A tryptophan sits just ahead of the catalytic cysteines of thioredoxin, and its broad indole ring is the most distinctive feature of the site described here. The target was a thioredoxin from Pancrustacea, and the binder was a nanobody (VHH). All structures and statements about binding came from computer predictions of the interface, and none was measured.

Target sequence: MGAVRVINDDGQFHGEMSNAGTKLVVVDFTATWCGPCQRIAPVFEQLSVKYLNAVFLKVDVDKYAETAAGQGVSAMPTFIFYRNRTRLGLCQGADPSGLTHVRGFV

Starting nanobody: QVQLVESGGRLVQTGGSLRLSCAASGDTFSINSMGWFRQAPGKEREFVAAIQRRVDFTYYADSVAGRFTISRDNAKNTVALQMNSLKPEDTAIYYCAALLIISDDSPEEYWGQGTQVTVSS

This is the structural model for those sequences.
Amino acid sequence: MGAVRVINDDGQFHGEMSNAGTKLVVVDFTATWCGPCQRIAPVFEQLSVKYLNAVFLKVDVDKYAETAAGQGVSAMPTFIFYRNRTRLGLCQGADPSGLTHVRGFV
Amino acid sequence: QVQLVESGGRLVQTGGSLRLSCAASGDTFSINSMGWFRQAPGKEREFVAAIQRRVDFTYYADSVAGRFTISRDNAKNTVALQMNSLKPEDTAIYYCAALLIISDDSPEEYWGQGTQVTVSS
Repeated sequence: MGAVRVINDDGQFHGEMSNAGTKLVVVDFTATWCGPCQRIAPVFEQLSVKYLNAVFLKVDVDKYAETAAGQGVSAMPTFIFYRNRTRLGLCQGADPSGLTHVRGFV
Repeated sequence: QVQLVESGGRLVQTGGSLRLSCAASGDTFSINSMGWFRQAPGKEREFVAAIQRRVDFTYYADSVAGRFTISRDNAKNTVALQMNSLKPEDTAIYYCAALLIISDDSPEEYWGQGTQVTVSS
């Protein structure tokens, strides 16, 4: 089961946030031109199948620039952690150790 | 079709600054974003910076964040890359690129021929 949900419109992003309830939501803000984003993507996918009680989303900032700007994304890749629509934290860059901190937010 | 022409590459000393420019021509209305890539000898081409055409949204590779600034002039169909605090590891051929996003997620990429930046010790 590939549990990462790829966002296909701006409304879907907000809908996913609403539908997550009390689950952790982890959002991968990625871009077509970001090589490091592509290199870390398998790690994000692996986390999505390890933490089944969390929601993992992928947002392409080239397609959904307004959504990314509204969340304050300014570097690639950026991963933002949310619960109850509240931002818990972020990590930037292609360092897999930053993503393993998802356990601390679950 | 889109044509891209870079300018501004040259030799600079460590700690120096340099501004690259890229002019787009042709079907420029279809451009979704423009950006810069670089390739050092023996290395893979890597992303540097990008800017959206229709909104003020920029993003940068971690290695250049805080040192490089991308900007645009839509009236002239140009983008620029201001490179500050240059290091020898910034030495590369810098390529301008344009991204056209097709509605079915099959993006088209257009590339310039590159401009050489050399940062000496």

Residues are numbered sequentially along each chain, without an antibody numbering scheme. The site comprised the target's loop around W33, the loop carrying V61, D62 and K63, a helix spanning A65 to A69, and the loop from V73 to M76. Each step made one or two substitutions in the parent sequence, meaning the best nanobody up to that point, and was compared with it.

## Step 1: Q52→N

Q52, in CDR2, hydrogen-bonded to target D62 and lay against target A65. With Q52→N introduced, binding was predicted to improve, and the variant became the parent sequence. N52 kept the A65 contact and bonded to the backbone of target D62, while binder S33 gained a hydrogen bond to that same aspartate. The shorter amide may have let the neighbouring loops settle closer around it.

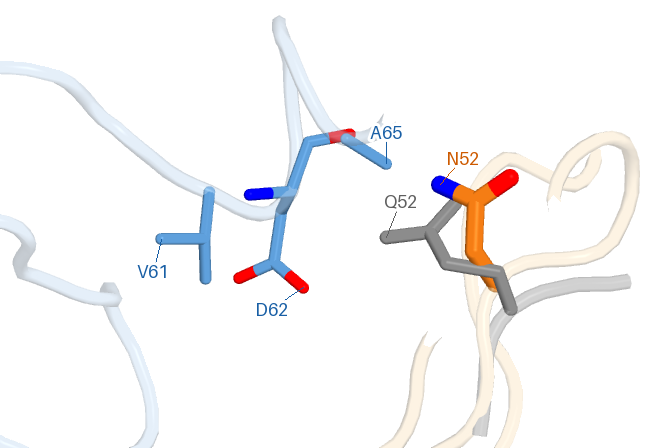
Q52→N beside target V61, D62 and A65, with the old side chain in gray, the new one in orange and target residues in blue. Only one of the repeated predictions is pictured each time, with dashes for its possible hydrogen bonds; the text counts only contacts that most of the models share.

## Step 2: F57→W

F57, in CDR2, covered a nonpolar patch formed by target V61, A65, A68, A69 and V73. The computed verdict on F57→W was greatly reduced binding, so F57 stayed. The variant could not be placed reliably on the target. Tryptophan is also aromatic, but its larger ring system probably did not fit a surface that suited a phenyl ring.

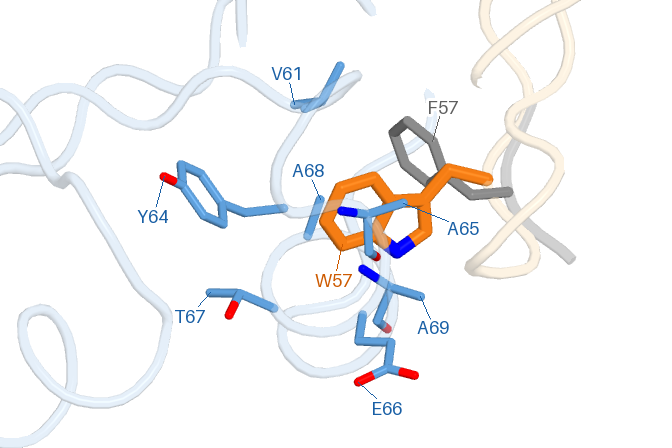
F57→W laid onto the parent's pose, near target V61, A65, A68 and A69.

## Step 3: Y59→T

Y59, also in CDR2, touched target A31, V61, D62 and M76 and hydrogen-bonded to D62. The Y59→T variant was expected to bind far less tightly than the parent sequence and was dropped. No dependable binding geometry emerged. Threonine retains a hydroxyl, but it presumably could neither reach the aspartate nor fill the space left by the ring.

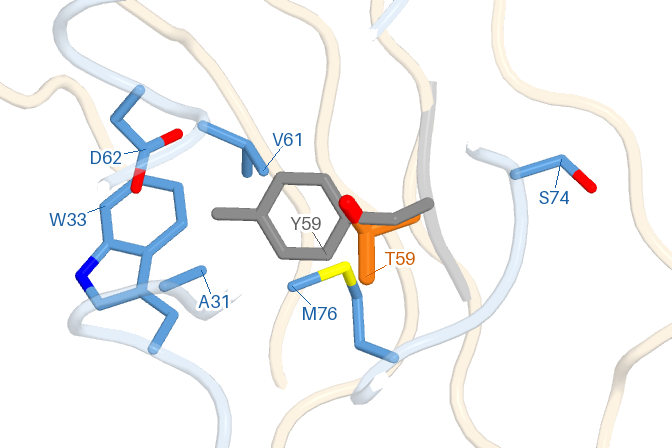
Y59→T laid onto the parent's pose, among target A31, W33, V61, D62 and M76.

## Step 4: N32→F + V55→M

N32, in CDR1, only grazed target D62 and K63, while V55, in CDR2, rested on target A65 and E66. With N32→F + V55→M, predicted binding went down sharply, and neither was kept. Neither new side chain held a consistent contact. Binder R54 came against target E66, and binder N52 lost its bond to the target backbone. The added bulk may have shifted the loops, though either substitution could have been responsible.

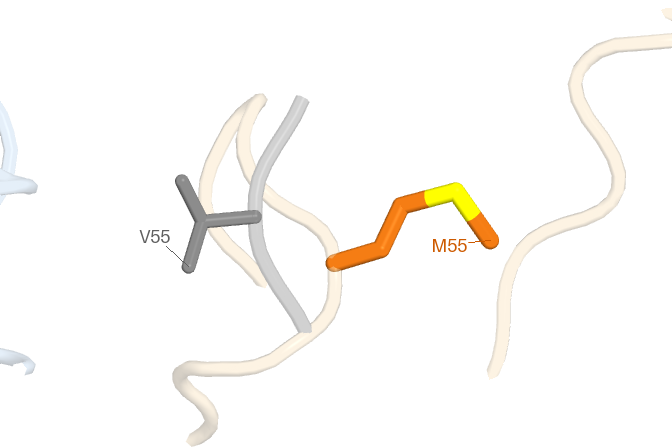
V55→M with the old binder laid onto the new pose, and no target residue close enough to draw.

## Step 5: Y59→W

Y59 was still wedged among target A31, V61, D62 and M76, with a hydrogen bond to D62. The model rated binding as likely to be poorer with Y59→W, and tyrosine stayed. W59 touched A31, D62 and M76 but lost both V61 and the hydrogen bond, while binder F57 reached target M76. Since the loss was milder than with threonine, a ring seemed to do part of the job, with tyrosine's shape and hydroxyl supplying the rest.

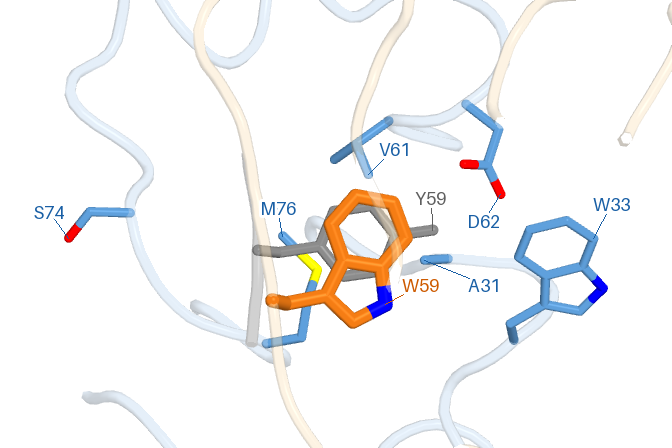
Y59→W among target A31, W33, V61, D62, S74 and M76.

## Step 6: E109→L

E109, in CDR3, formed a hydrogen bond with target W33. Introducing E109→L was predicted to improve binding, and it was carried forward. L109 lay against the tryptophan instead, as did binder S33. Binder Y59 gained a hydrogen bond to W33, and binder Y60 gained a backbone-to-backbone bond with target S74. Binder F47 lost touch with W33, and N52 lost its backbone bond to target D62. A moderately sized nonpolar neighbour probably suited the indole better than a charge, especially with tyrosine taking over the hydrogen bonding.

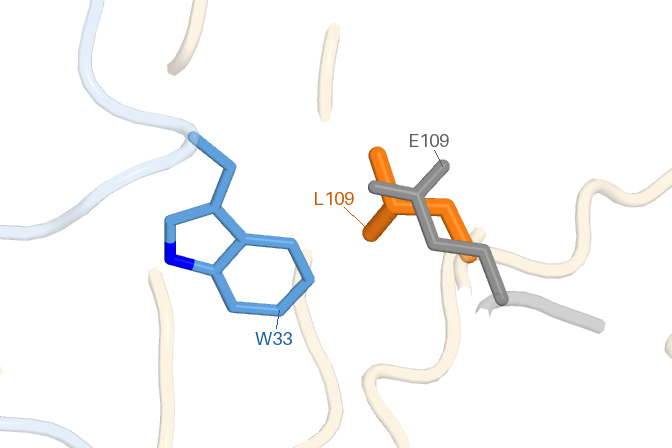
E109→L beside target W33.

## Step 7: A50→W

A50, at the start of CDR2, lay directly against target W33. The predicted verdict on A50→W was much weaker binding, and the substitution was discarded. The model found no trustworthy arrangement of the two proteins. Alanine's small size probably left room for the target's indole, and a second tryptophan would have competed for that space.

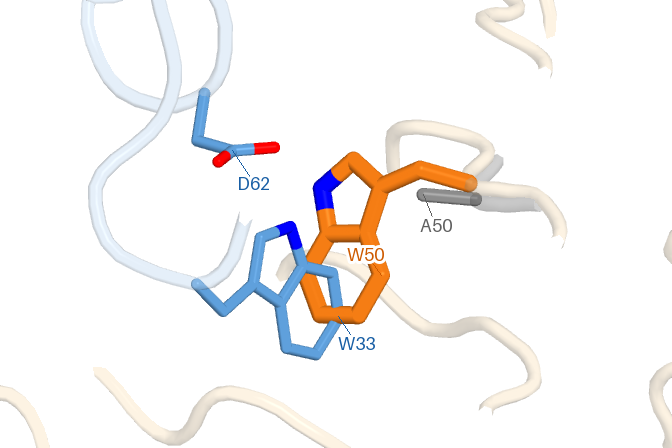
A50→W laid onto the parent's pose, near target W33 and D62.

## Step 8: N32→Y + I101→L

Binder N32 made only glancing contact with target D62, whereas I101, in CDR3, leaned on target D62 and K63. The N32→Y + I101→L variant was expected to bind much less tightly than the parent sequence, which was retained. Its placement on the target was uncertain. As in step 4, an aromatic residue at position 32 accompanied a large loss, but neither step tested it alone, and leucine's different branching could also have mattered.

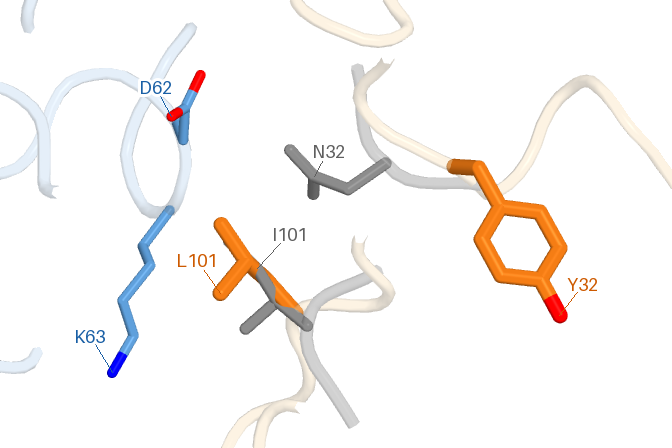
N32→Y + I101→L near target D62 and K63.

## Step 9: V55→L + F57→V

Binder V55 touched target A65 and E66, and F57 spanned the adjoining patch from V61 to V73. For V55→L + F57→V, computed binding fell steeply, and both were dropped. No well-defined complex was obtained. Valine would cover much less of the patch than a phenyl ring, which was a plausible cause, although the effect of L55 could not be separated.

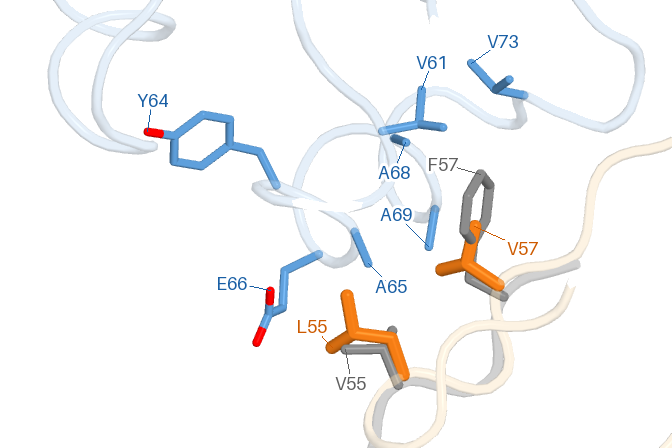
V55→L + F57→V laid onto the parent's pose, near target V61, A65, E66, A68, A69 and V73.

## Step 10: L109→F

Binder L109 sat against target W33. With L109→F, binding was predicted to be far poorer, so leucine stayed. F109 still touched the tryptophan, and the backbone of binder D104 gained a hydrogen bond to target K63. These contacts did not explain the loss. The larger, rigid ring may have fitted less well, which would mean that nonpolar character alone was insufficient here.

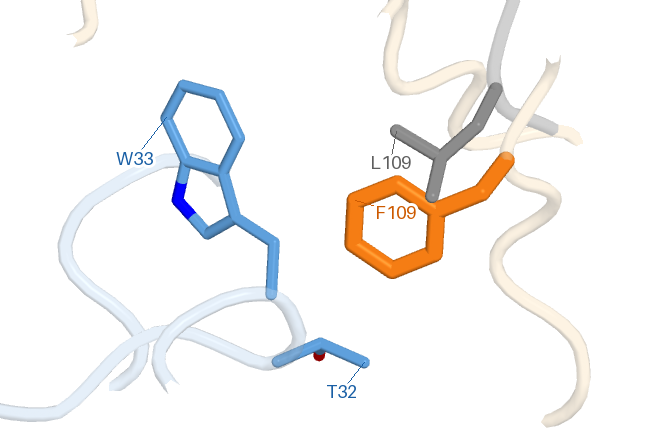
L109→F beside target T32 and W33.

## Step 11: N52→K

In the parent sequence, N52 rested against target A65. With N52→K introduced, modelled binding weakened greatly, and asparagine was retained. K52 kept the A65 contact and even bonded to the backbone of target D62, but binder I101 lost contact with target K63. Asparagine had now outperformed both glutamine and lysine, suggesting that a short side chain mattered more here than the hydrogen bond.

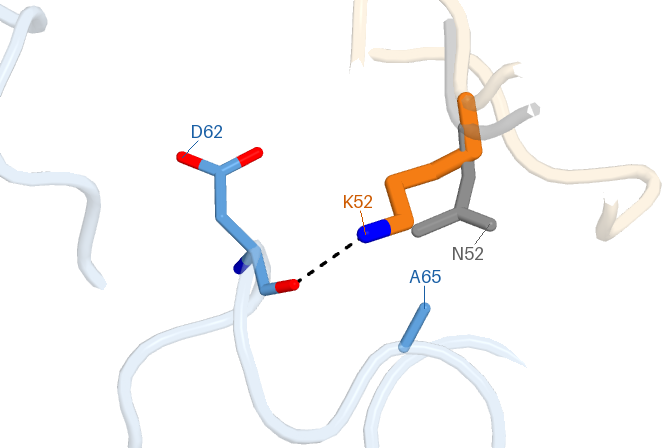
N52→K beside target D62 and A65.

## Step 12: F57→M

Binder F57 still lay across target V61, A65, A68, A69 and V73. The computed verdict on F57→M was sharply reduced binding, and it was not kept. The variant had no reliable docked position. Methionine is nonpolar and similar in bulk, so this result, together with step 2, pointed to a need for the particular size and flat shape of a phenyl ring.

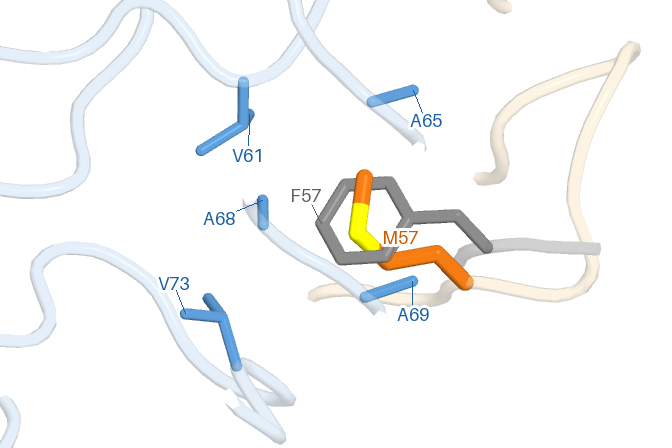
F57→M near target V61, A65, A68, A69 and V73.

## Step 13: A50→T

Binder A50 presented its methyl group to target W33. The A50→T variant was expected to bind less tightly than the parent sequence and was set aside. T50 still touched the indole, but binder S33 lost both its contact with W33 and its hydrogen bond to target D62. Even modest extra bulk apparently disturbed this corner, in line with the larger penalty for tryptophan.

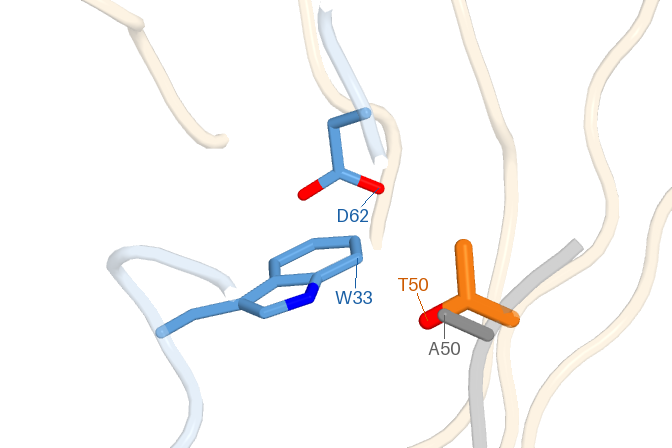
A50→T near target W33 and D62.

## Step 14: T58→A + S103→D

T58, in CDR2, brushed target V73 and S74, and S103, in CDR3, had no lasting contact with the target. With T58→A + S103→D, predicted binding went up, and both joined the parent sequence. A58 brushed the same residues and D103 made no stable contact, so the contacts left the gain unexplained. A change in loop conformation or a longer-range attraction to target K63 was possible, but neither substitution could be credited alone.

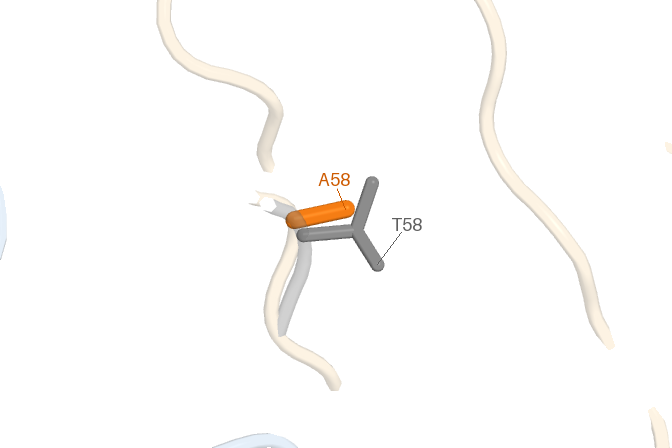
T58→A, with no target residue close enough to draw.

## Step 15: I102→T

I102, in CDR3, did not consistently touch the target. Binding with I102→T was predicted to be comparable, and the parent sequence was left unchanged. T102 also stayed clear of the target, although binder D105 came against target K63 and formed a salt bridge with it. Such ion pairs often contribute little when exposed to water, which may be why this one brought no evident benefit.

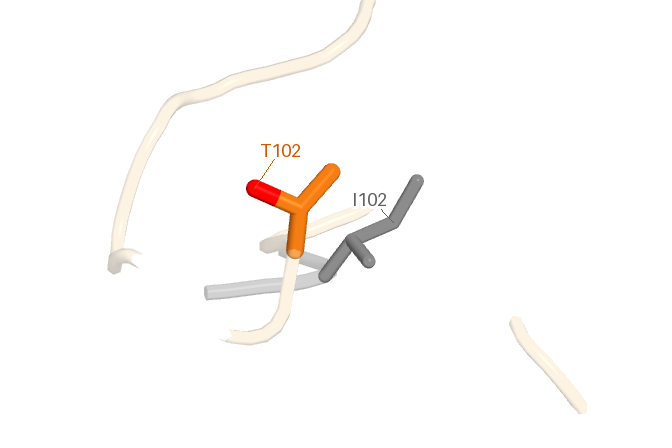
I102→T, with no target residue near enough to be shown.

## Step 16: S106→E

S106, further along CDR3, likewise had no persistent target contact. With S106→E introduced, binding was expected to stay about the same, and the substitution was not adopted. E106 found no regular partner on the target either. The position probably faced solvent, where extra length and charge would make little difference.

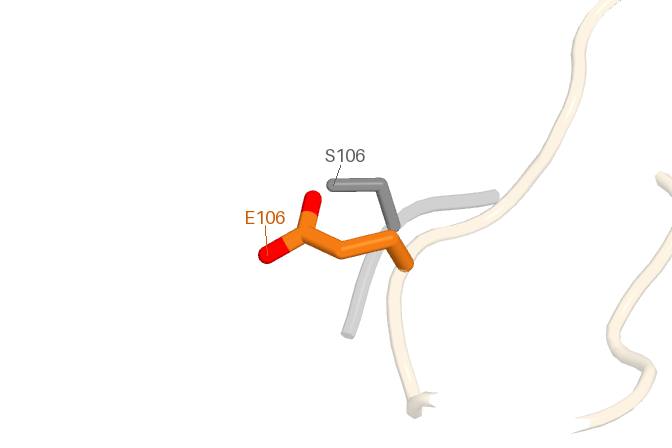
S106→E, with no target residue within drawing range.

## Step 17: A98→F

A98, at the base of CDR3, made only marginal contact with target W33. The modelled verdict on A98→F was reduced binding, so alanine stayed. The F98 contact with W33 was just as marginal, and the interface offered no direct explanation. The ring may have crowded the nanobody's own residues and moved the loop.

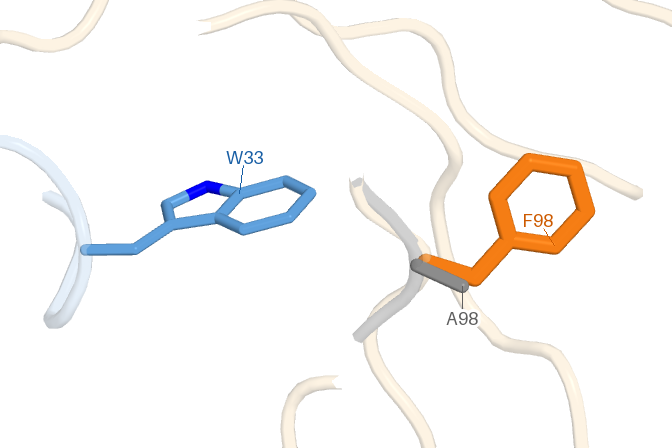
A98→F near target W33.

## Step 18: F57→S + A58→V

Binder F57 covered the target's nonpolar patch around A65, and A58 skimmed target V73 and S74. The F57→S + A58→V variant was predicted to bind far less tightly than the parent sequence and was rejected. The model could not settle on a credible complex. A small polar serine would leave the patch largely uncovered, consistent with the other losses at position 57, though V58 may have contributed.

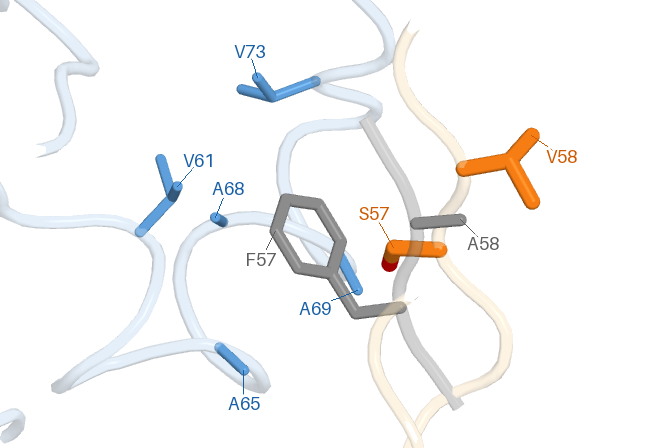
F57→S + A58→V near target V61, A65, A68, A69 and V73.

## Step 19: S33→Y + V55→I

Binder S33, in CDR1, touched target W33 and hydrogen-bonded to target D62, while V55 lay on target A65 and E66. With S33→Y + V55→I, computed binding dropped heavily, and neither was kept. Y33 touched W33 and D62 but bonded to the backbone of target V61 instead, and I55 retained valine's contacts. Binder F47 regained W33, whereas N52 lost target A65 and I101 lost target K63. Tyrosine may have pushed its neighbours away, though its effect was not isolated.

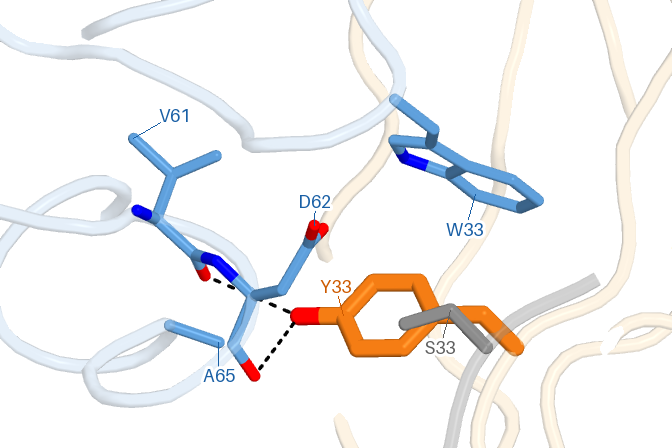
S33→Y near target W33, V61, D62 and A65.

## The resulting design

The best design overall came from step 14 and carried Q52→N + T58→A + S103→D + E109→L. Its predicted binding was far better than that of the starting nanobody, and its interface was modelled with confidence.

Final nanobody: QVQLVESGGRLVQTGGSLRLSCAASGDTFSINSMGWFRQAPGKEREFVAAINRRVDFAYYADSVAGRFTISRDNAKNTVALQMNSLKPEDTAIYYCAALLIIDDDSPELYWGQGTQVTVSS

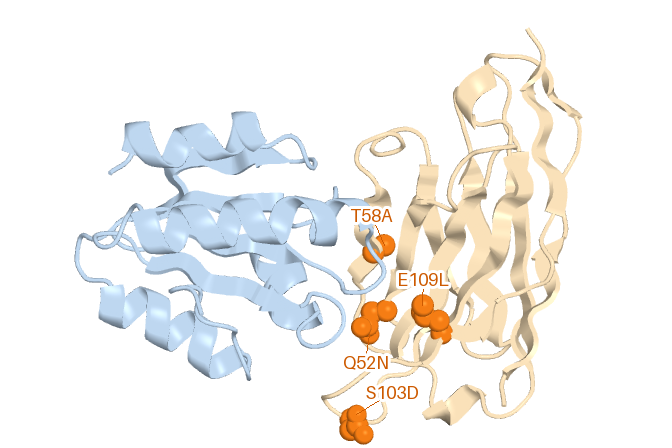
The whole final complex, with the target in pale blue, the binder in pale orange and side chains that differ from the start as orange spheres.

## What this target wants from a binder

The predictions favored a close-fitting, mostly nonpolar pocket for target W33, lined by binder S33, F37, A50, L99 and L109. Position 50 did best with a small alanine, and position 109 with leucine in preference to glutamate or phenylalanine.

Two CDR2 rings appeared central. Phenylalanine at 57 covered the target's patch of V61, A65, A68, A69 and V73, and every variant lacking it fared far worse. Tyrosine at 59 combined nonpolar contact with hydrogen bonds to target W33 and D62. Nearby, the short N52 and V55 lay against the target helix, and the backbone of Y60 bonded to target S74 and M76. Binder S33 gave target D62 another hydrogen bond, while I101 lay against target K63 and D104 formed a salt bridge with it.

The predictions argued against replacing either ring or adding bulk at binder positions 50, 52 and 98. Larger residues at 32, 33 and 55 also looked unfavorable, but were tested only in pairs. Positions 102 and 106 tolerated the polar substitutions tried. Overall, the models favored side chains sized to the site, and a new hydrogen bond or salt bridge did not by itself signal better predicted binding.